Here is a chemical problem: how do you hold a surface where greasy side chains lie right beside charged ones? Our target is a ribosomal subunit interface protein from Verrucomicrobiota, possibly just one domain of it. The site combines the N-terminus, a strand bearing leucines, and a helix where lysines and glutamates surround a phenylalanine.

The target sequence is MKNNLILSGLHFDLKDGHKTLISEKMEKIFKHEEKIIRARIELEHDSKSSSHKNEYVAKGHLELKGTTITISTASDNINKSIDDLVDKLDRGLRRRSRLRRVKRKQGSLNELPQAA

The starting binder, a nanobody, is DVQLVESGGGSVQAGGSLRLSCAASGRTSSIAAVAWFRQAPGKEREFVVAIRGLINSPSYADSVKGRFTISVDNAKDTVYLQMNSLKPEDTAVYYCAARLMGRRSSGGYDYWGLGTQVTVSS

Every structure and outcome here comes from a computer model's assessment of the interface, and nothing is measured. Numbering runs sequentially along each chain, with no antibody scheme. At the outset, the binder's CDR1 meets the target's Met1, CDR2 lies against the strand and helix, and CDR3 reaches Lys2, Glu24 and Glu27. Each trial makes replacements in the binder and is compared with the working design, the best to that point.

We begin in CDR2 with Ile55→Thr. The isoleucine nestles among the target's Leu5, Leu7, Lys19 and Ser23. The variant ranks worse, and the model cannot place it reliably. Threonine keeps the branching but is smaller and polar, so it probably covers those leucines poorly.

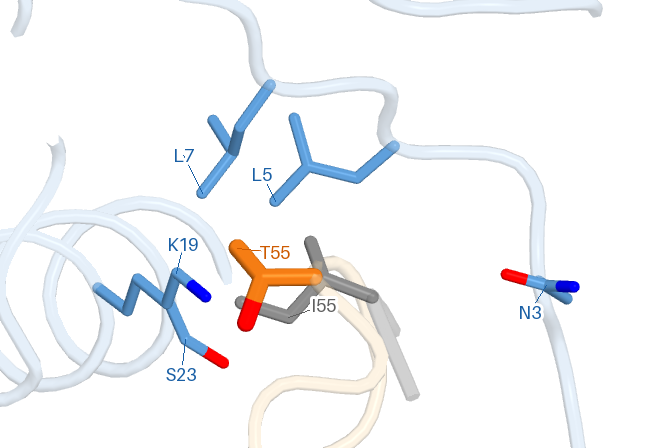
Ile55→Thr is laid onto the earlier pose near Leu5, Leu7, Lys19 and Ser23, with the old side chain gray, the new one orange and target residues blue. In every panel, a dashed line is a polar contact in that particular model; the text goes by what most predictions agree on, which may be fewer bonds.

The next trial pairs Val34→Phe in CDR1 with Gly53→Asp in CDR2. Both original residues graze the target's Met1, and the glycine also brushes Lys2 and Asn3. The calculation disfavors the pair and finds no dependable binding position. Either the ring or the carboxylate could be hard to accommodate.

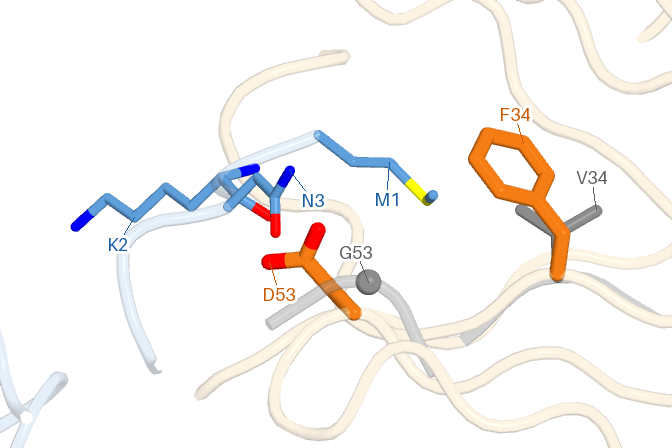
Val34→Phe and Gly53→Asp are overlaid on the earlier pose beside the target's Met1, Lys2 and Asn3.

Now take Ile55→Phe, again replacing the side chain that meets the target's Leu5, Leu7, Lys19 and Ser23. This is a poorer predicted binder, with an uncertain placement. Taken with the threonine result, it suggests that this spot cares about shape as well as greasiness.

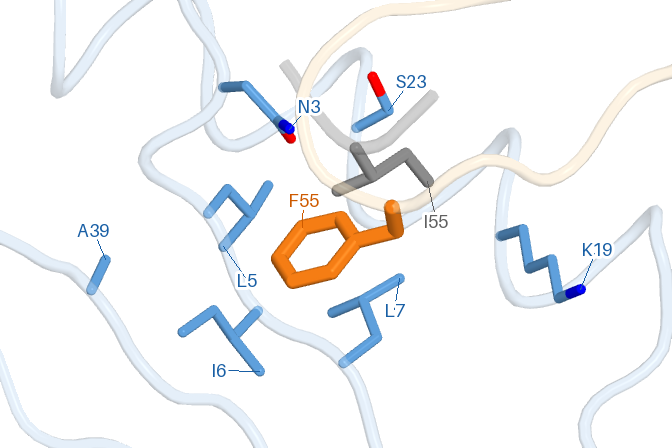
Ile55→Phe is overlaid on the earlier pose among target residues including Leu5, Leu7, Lys19 and Ser23.

In CDR1, Ile31→Asn changes a residue that rests against the target's Met1. It ranks worse, and no convincing complex emerges. An amide is presumably a poor substitute for hydrocarbon next to methionine.

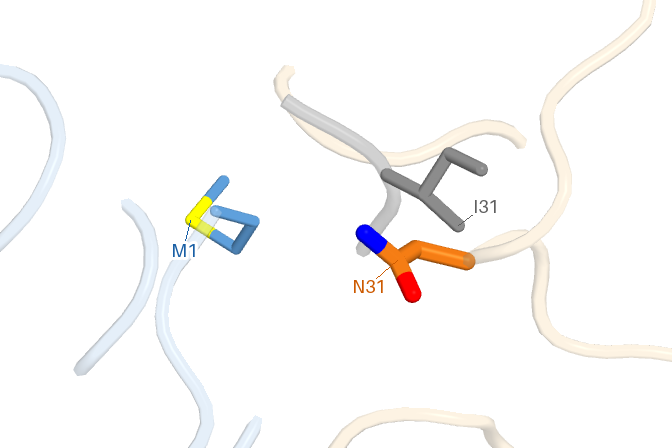
Ile31→Asn is shown with the target's Met1.

Leu54→Ile swaps one isomer for another in CDR2. The leucine touches the target's Leu5, Glu27 and Phe30, and forms a backbone-to-backbone hydrogen bond with Leu5. The replacement is disfavored, leaving the binder's position in doubt. Moving the branch closer to the main chain may spoil both the fit and that backbone pairing.

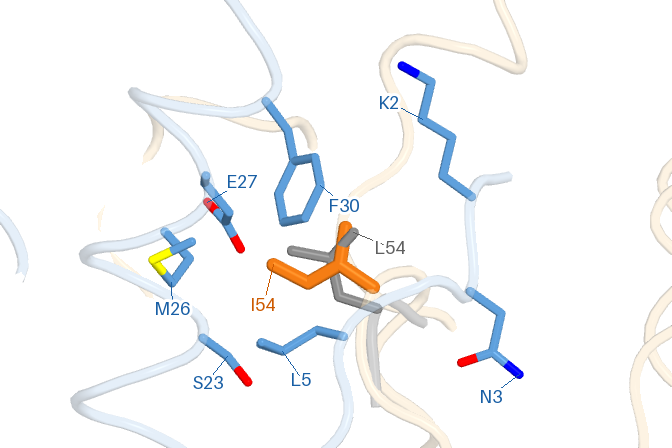
Leu54→Ile appears among target residues including Leu5, Glu27 and Phe30.

Nearby in CDR2 comes Arg52→Leu. The arginine lies along the target's Lys19, Thr20 and Ser23 and hydrogen-bonds to Thr20. The variant ranks far better and becomes the working design. Leucine keeps only a contact with Thr20, but in CDR3, Met101 now reaches the target's Phe30 and Lys31, and the Gly102 backbone hydrogen-bonds to Glu27. Perhaps removing a long, positive side chain from beside Lys19 lets the whole binder settle against the helix.

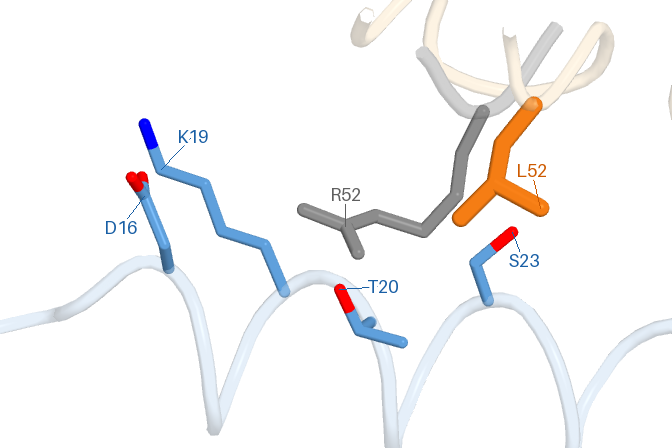
Arg52→Leu is shown with the target's Asp16, Lys19, Thr20 and Ser23.

With Leu52 in place, we combine Ile31→Val and Ile55→Phe. The first isoleucine touches the target's Met1, and the second sits against Leu5, Leu7, Lys19 and Ser23. We get a much poorer predicted binder that the model cannot seat with confidence. Phenylalanine was already disfavored alone, so we learn little about the valine.

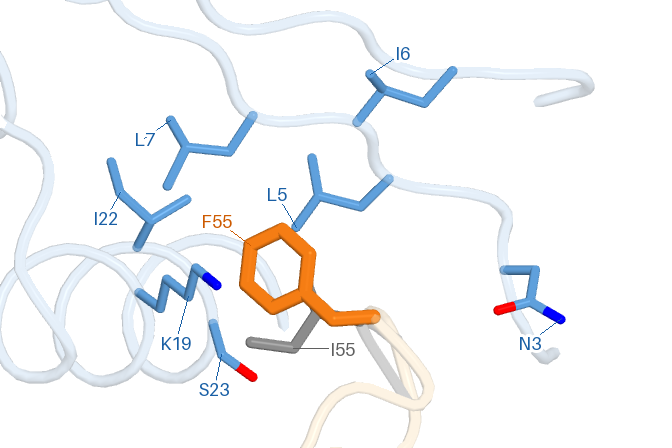
Ile55→Phe is shown near the target's Leu5, Leu7, Lys19 and Ser23.

The following trial brings Asn56→Thr in CDR2, with Leu100→Gly and Met101→Lys in CDR3. Asn56 grazes the target's Asn3, Leu100 grazes Glu27, and Met101 leans on Phe30 and Lys31. The set is strongly disfavored and yields no trustworthy arrangement. A positive charge beside the target's Lys31 could be costly, although any of these replacements may contribute.

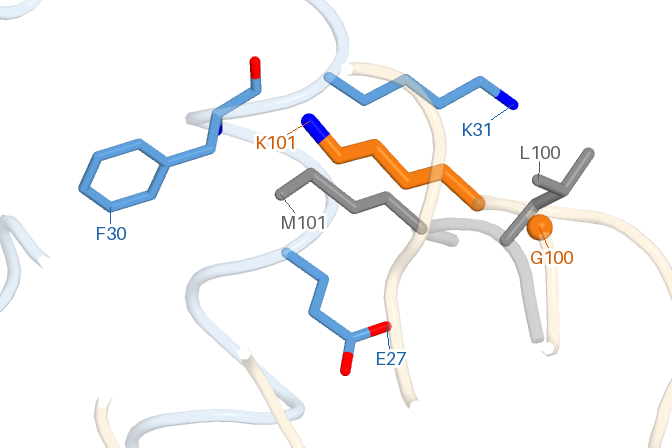
Leu100→Gly and Met101→Lys are overlaid on the earlier pose beside the target's Glu27, Phe30 and Lys31.

Consider Ser29→Asp in CDR1 together with Arg104→His in CDR3. The serine just brushes the target's Glu34, and the arginine has no lasting partner on the target. This pair ranks better, and we carry both forward. Asp29 lightly touches the target's Lys2, while His104 remains unengaged. The binder's Leu54 and Met101 also gain contact with Lys2, and Ser105 hydrogen-bonds to Glu24. A less positive binder may suit this lysine-rich site, but we cannot divide the credit.

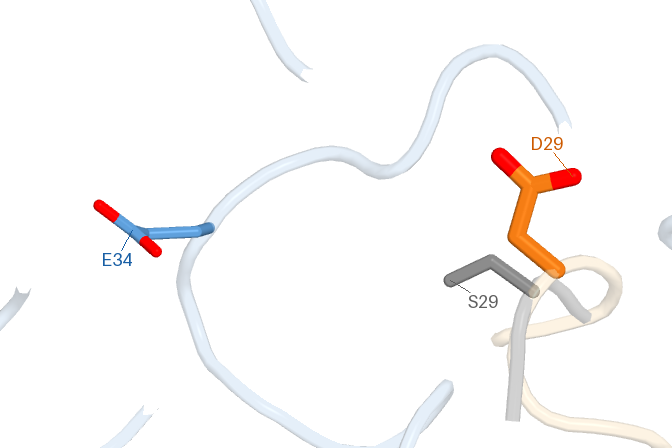
Ser29→Asp is shown with the target's Glu34.

Next is Gly53→Val, where the glycine skims the target's Met1, Lys2 and Asn3. The ranking is essentially unchanged, so the working design stays. Valine presses against Met1, the framework's Asn74 and Asp77 hydrogen-bond to the Met1 backbone, and Asp29 sits closer against Lys2. In exchange, the binder's Val34 and Val72 lose Met1, and Leu54 loses a backbone bond to Lys2. It looks like an even trade between ways of holding the N-terminus.

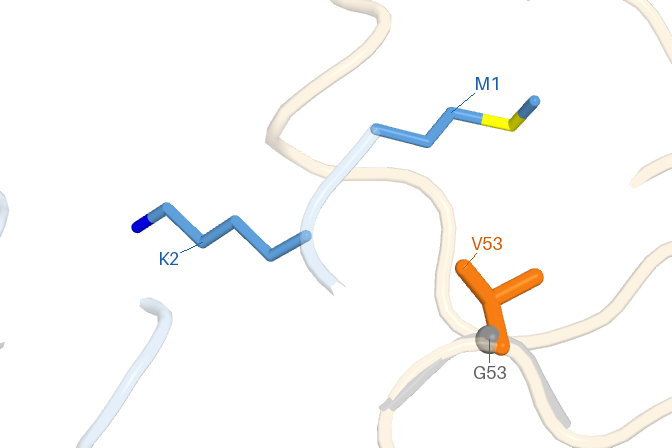
Gly53→Val is shown beside the target's Met1 and Lys2.

Here is Asn56→Thr by itself, replacing a residue in only light contact with the target's Asn3. It ranks far worse, with no reliable placement. So slight a contact does not explain this; asparagine may support a CDR2 conformation that branched threonine resists. This replacement could be enough to account for the earlier trial that included it.

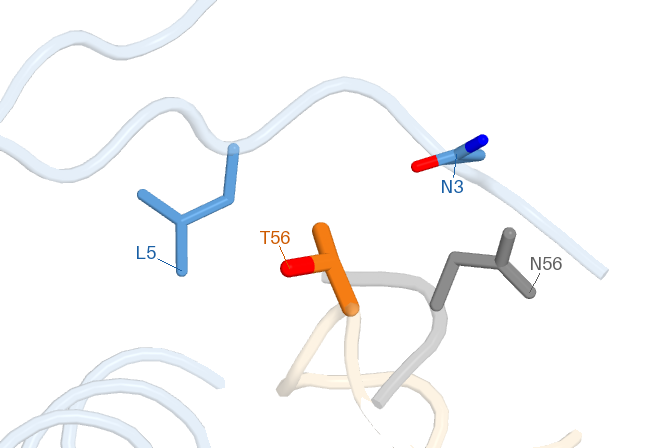
Asn56→Thr is overlaid on the earlier pose near the target's Asn3 and Leu5.

We then try Asp29→Ser, Leu52→Arg and Met101→Leu. The aspartate brushes the target's Lys2, the leucine touches Thr20, and the methionine spans Lys2, Glu27 and Phe30. The calculation strongly disfavors the combination. Ser29 has no steady partner, Arg52 still meets Thr20, and Leu101 retains only Glu27. The binder's Leu54 also loses Lys2, and Ala32 loses Glu27. Restoring the arginine probably hurts, given the earlier result, but it is not isolated here.

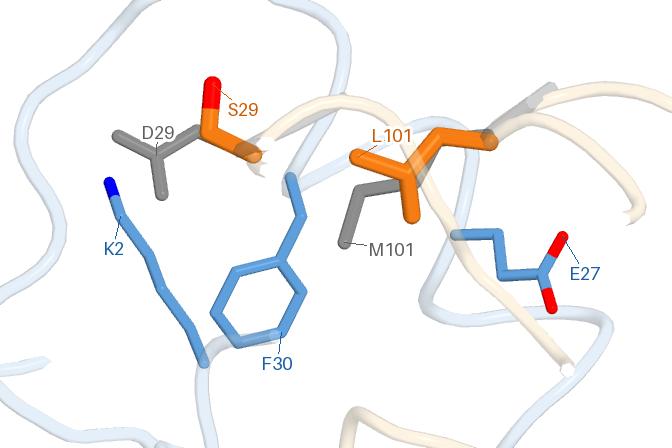
Asp29→Ser and Met101→Leu are shown with the target's Lys2, Glu27 and Phe30.

Another trial joins Leu52→Phe, Arg99→Gly and Gly102→Ala. Leu52 contacts the target's Thr20, while in CDR3 Arg99 forms a salt bridge with Glu27 and the Gly102 backbone hydrogen-bonds to it. The result is a far poorer predicted binder, its position unresolved. Disturbing both polar links to Glu27 is a plausible cause, as is the bulkier ring.

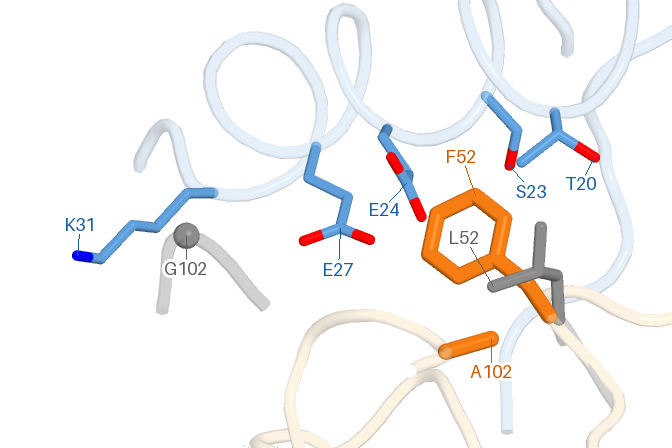
Leu52→Phe and Gly102→Ala are overlaid on the earlier pose near the target's Thr20, Ser23, Glu24, Glu27 and Lys31.

What about Met101→Leu alone? The methionine lies across the target's Lys2, Glu27 and Phe30. This variant ranks far worse. Leucine keeps Glu27 and Phe30 but misses Lys2, and the hydrogen bonds from Gly102 to Glu27 and Ser105 to Glu24 disappear. New contacts, from the binder's Leu54 to Met26, Asn56 to Asn3 and Arg99 to Glu24, do not compensate. Methionine's slender, flexible chain probably lets CDR3 lie in a way that branched leucine does not.

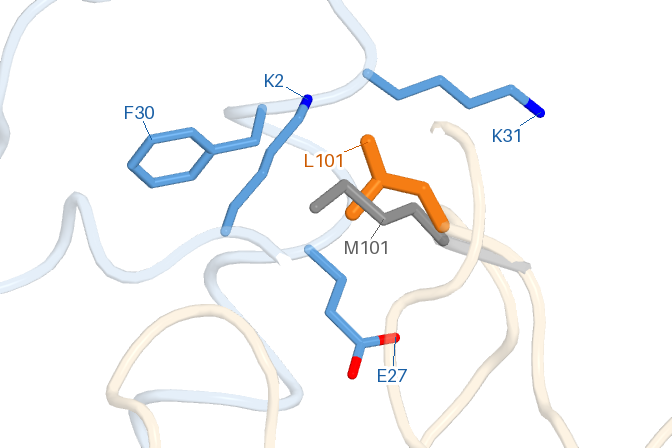
Met101→Leu is shown with the target's Lys2, Glu27, Phe30 and Lys31.

One residue along, Gly102→Asp alters the position whose backbone bonds to the target's Glu27. It is heavily disfavored, and the model settles on no clear complex. The new carboxylate likely repels the glutamate, and any side chain might crowd this close approach.

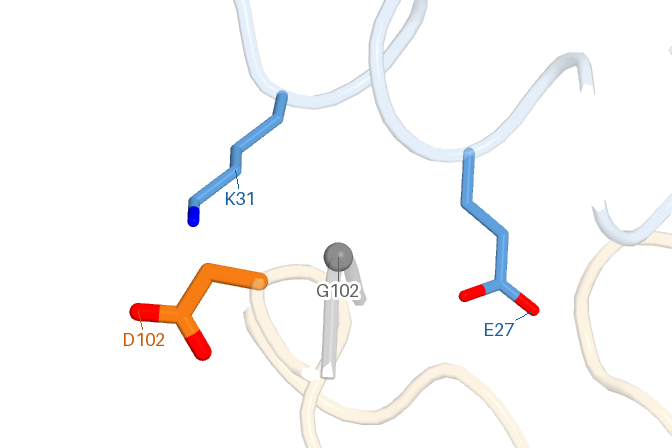
Gly102→Asp is overlaid on the earlier pose beside the target's Glu27 and Lys31.

Now come Ala32→Ser in CDR1, Met101→Leu and His104→Arg. The alanine touches the target's Glu27, the methionine covers Lys2, Glu27 and Phe30, and the histidine has no regular contact. Together they rank far worse, without a credible binding position. Leu101 was strongly disfavored alone, so the other replacements remain hard to judge.

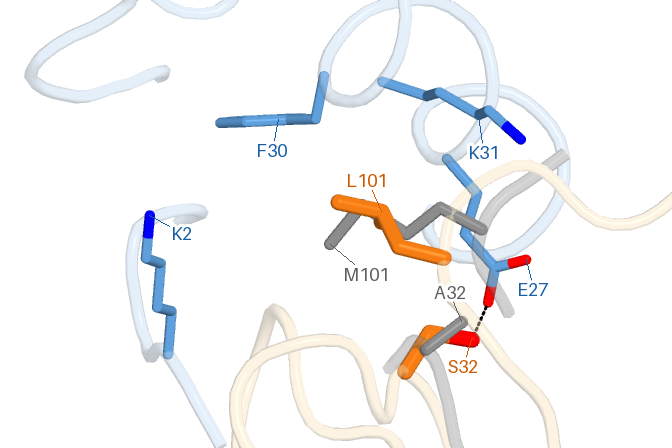
Ala32→Ser and Met101→Leu are shown with the target's Lys2, Glu27, Phe30 and Lys31.

We turn to Leu54→Tyr, Arg99→Gln and Gly102→Ser. Leu54 now pairs its backbone with the target's Lys2, Asn4 and Leu5 and touches Lys2, Leu5, Glu27 and Phe30. Arg99 and Gly102 both hold Glu27. This is a much poorer predicted binder, and its placement is doubtful. Tyrosine may be too large, and glutamine cannot make a salt bridge, but these effects are not separable.

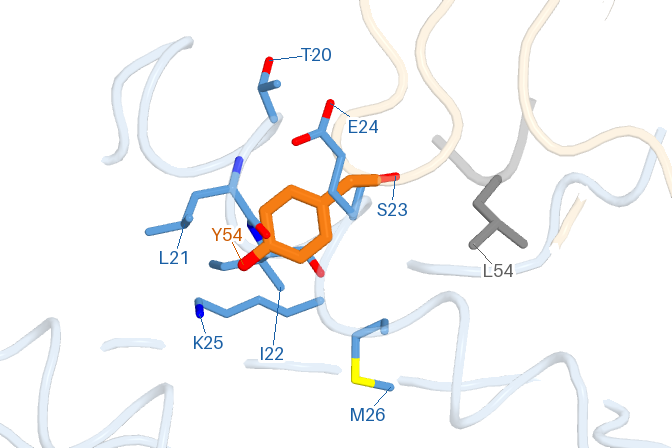
Leu54→Tyr is overlaid on the earlier pose beside target residues Thr20 through Met26.

Take Ala32→Gly, Gly53→Val and Leu100→Pro together. Ala32 rests on the target's Glu27, Gly53 skims Met1, Lys2 and Asn3, and Leu100 grazes Glu27. The calculation favors this variant, and it becomes the working design. Val53 contacts Met1, while Gly32 and Pro100 only brush Glu27. The binder's Leu54 gains Met26, Asn74 meets Asn3, and Asp77 bonds to the Met1 backbone. Meanwhile, Val34 loses Met1, Leu52 loses Thr20, and Leu54 gives up its backbone bond to Lys2. Valine alone was neutral, so the gain seems to need at least one companion, perhaps glycine making room or proline stiffening CDR3.

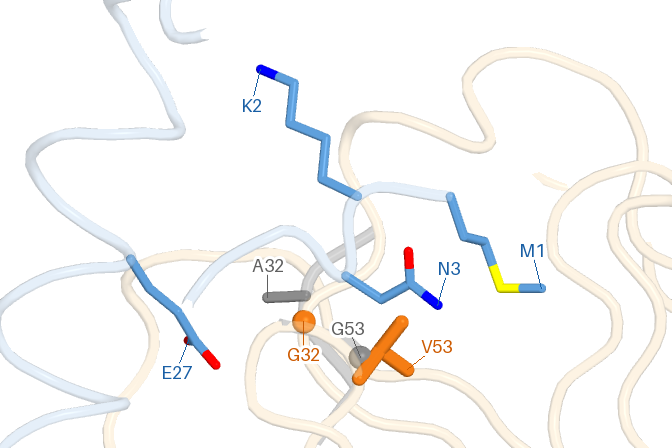
Ala32→Gly and Gly53→Val are shown with the target's Met1, Lys2, Asn3 and Glu27.

That is the best design overall, ranking far better than the start with a confidently predicted interface. It carries Ser29→Asp, Ala32→Gly, Arg52→Leu, Gly53→Val, Leu100→Pro and Arg104→His.

Its sequence is DVQLVESGGGSVQAGGSLRLSCAASGRTDSIGAVAWFRQAPGKEREFVVAILVLINSPSYADSVKGRFTISVDNAKDTVYLQMNSLKPEDTAVYYCAARPMGRHSSGGYDYWGLGTQVTVSS

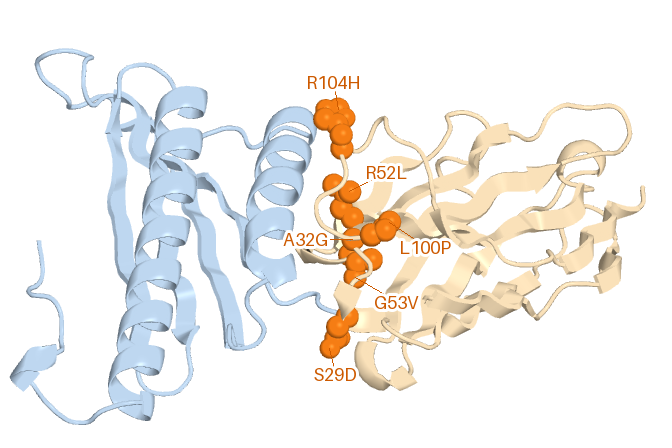
The final complex shows the target in pale blue, the binder in pale orange, and side chains that differ from the start as orange spheres.

So what does this target want? The predictions favor aliphatic side chains of particular shapes in CDR2. The binder's Leu54 pairs its backbone with the target's Leu5 and reaches Met26, Glu27 and Phe30, while Ile55 covers Leu5, Lys19 and Ser23. At binder position 52, now beside the target's Ser23, leucine is much preferred to arginine.

At the target's N-terminus, the favored design surrounds Met1 with hydrocarbon from Ile31, Val53 and Val79, and bonds to its backbone through Asp29, Asn74 and Asp77. Along the helix, the predictions favor flexible Met101 against the target's Lys2, Glu27, Phe30 and Lys31, with Gly102 bonding to Glu27 and Ser105 to Glu24.

On the binder, they argue against asparagine at 31, isoleucine at 54, threonine or phenylalanine at 55, threonine at 56, leucine at 101 and aspartate at 102. Several of those look conservative on paper, yet in these calculations the shape of a side chain appears to matter as much as its chemical class.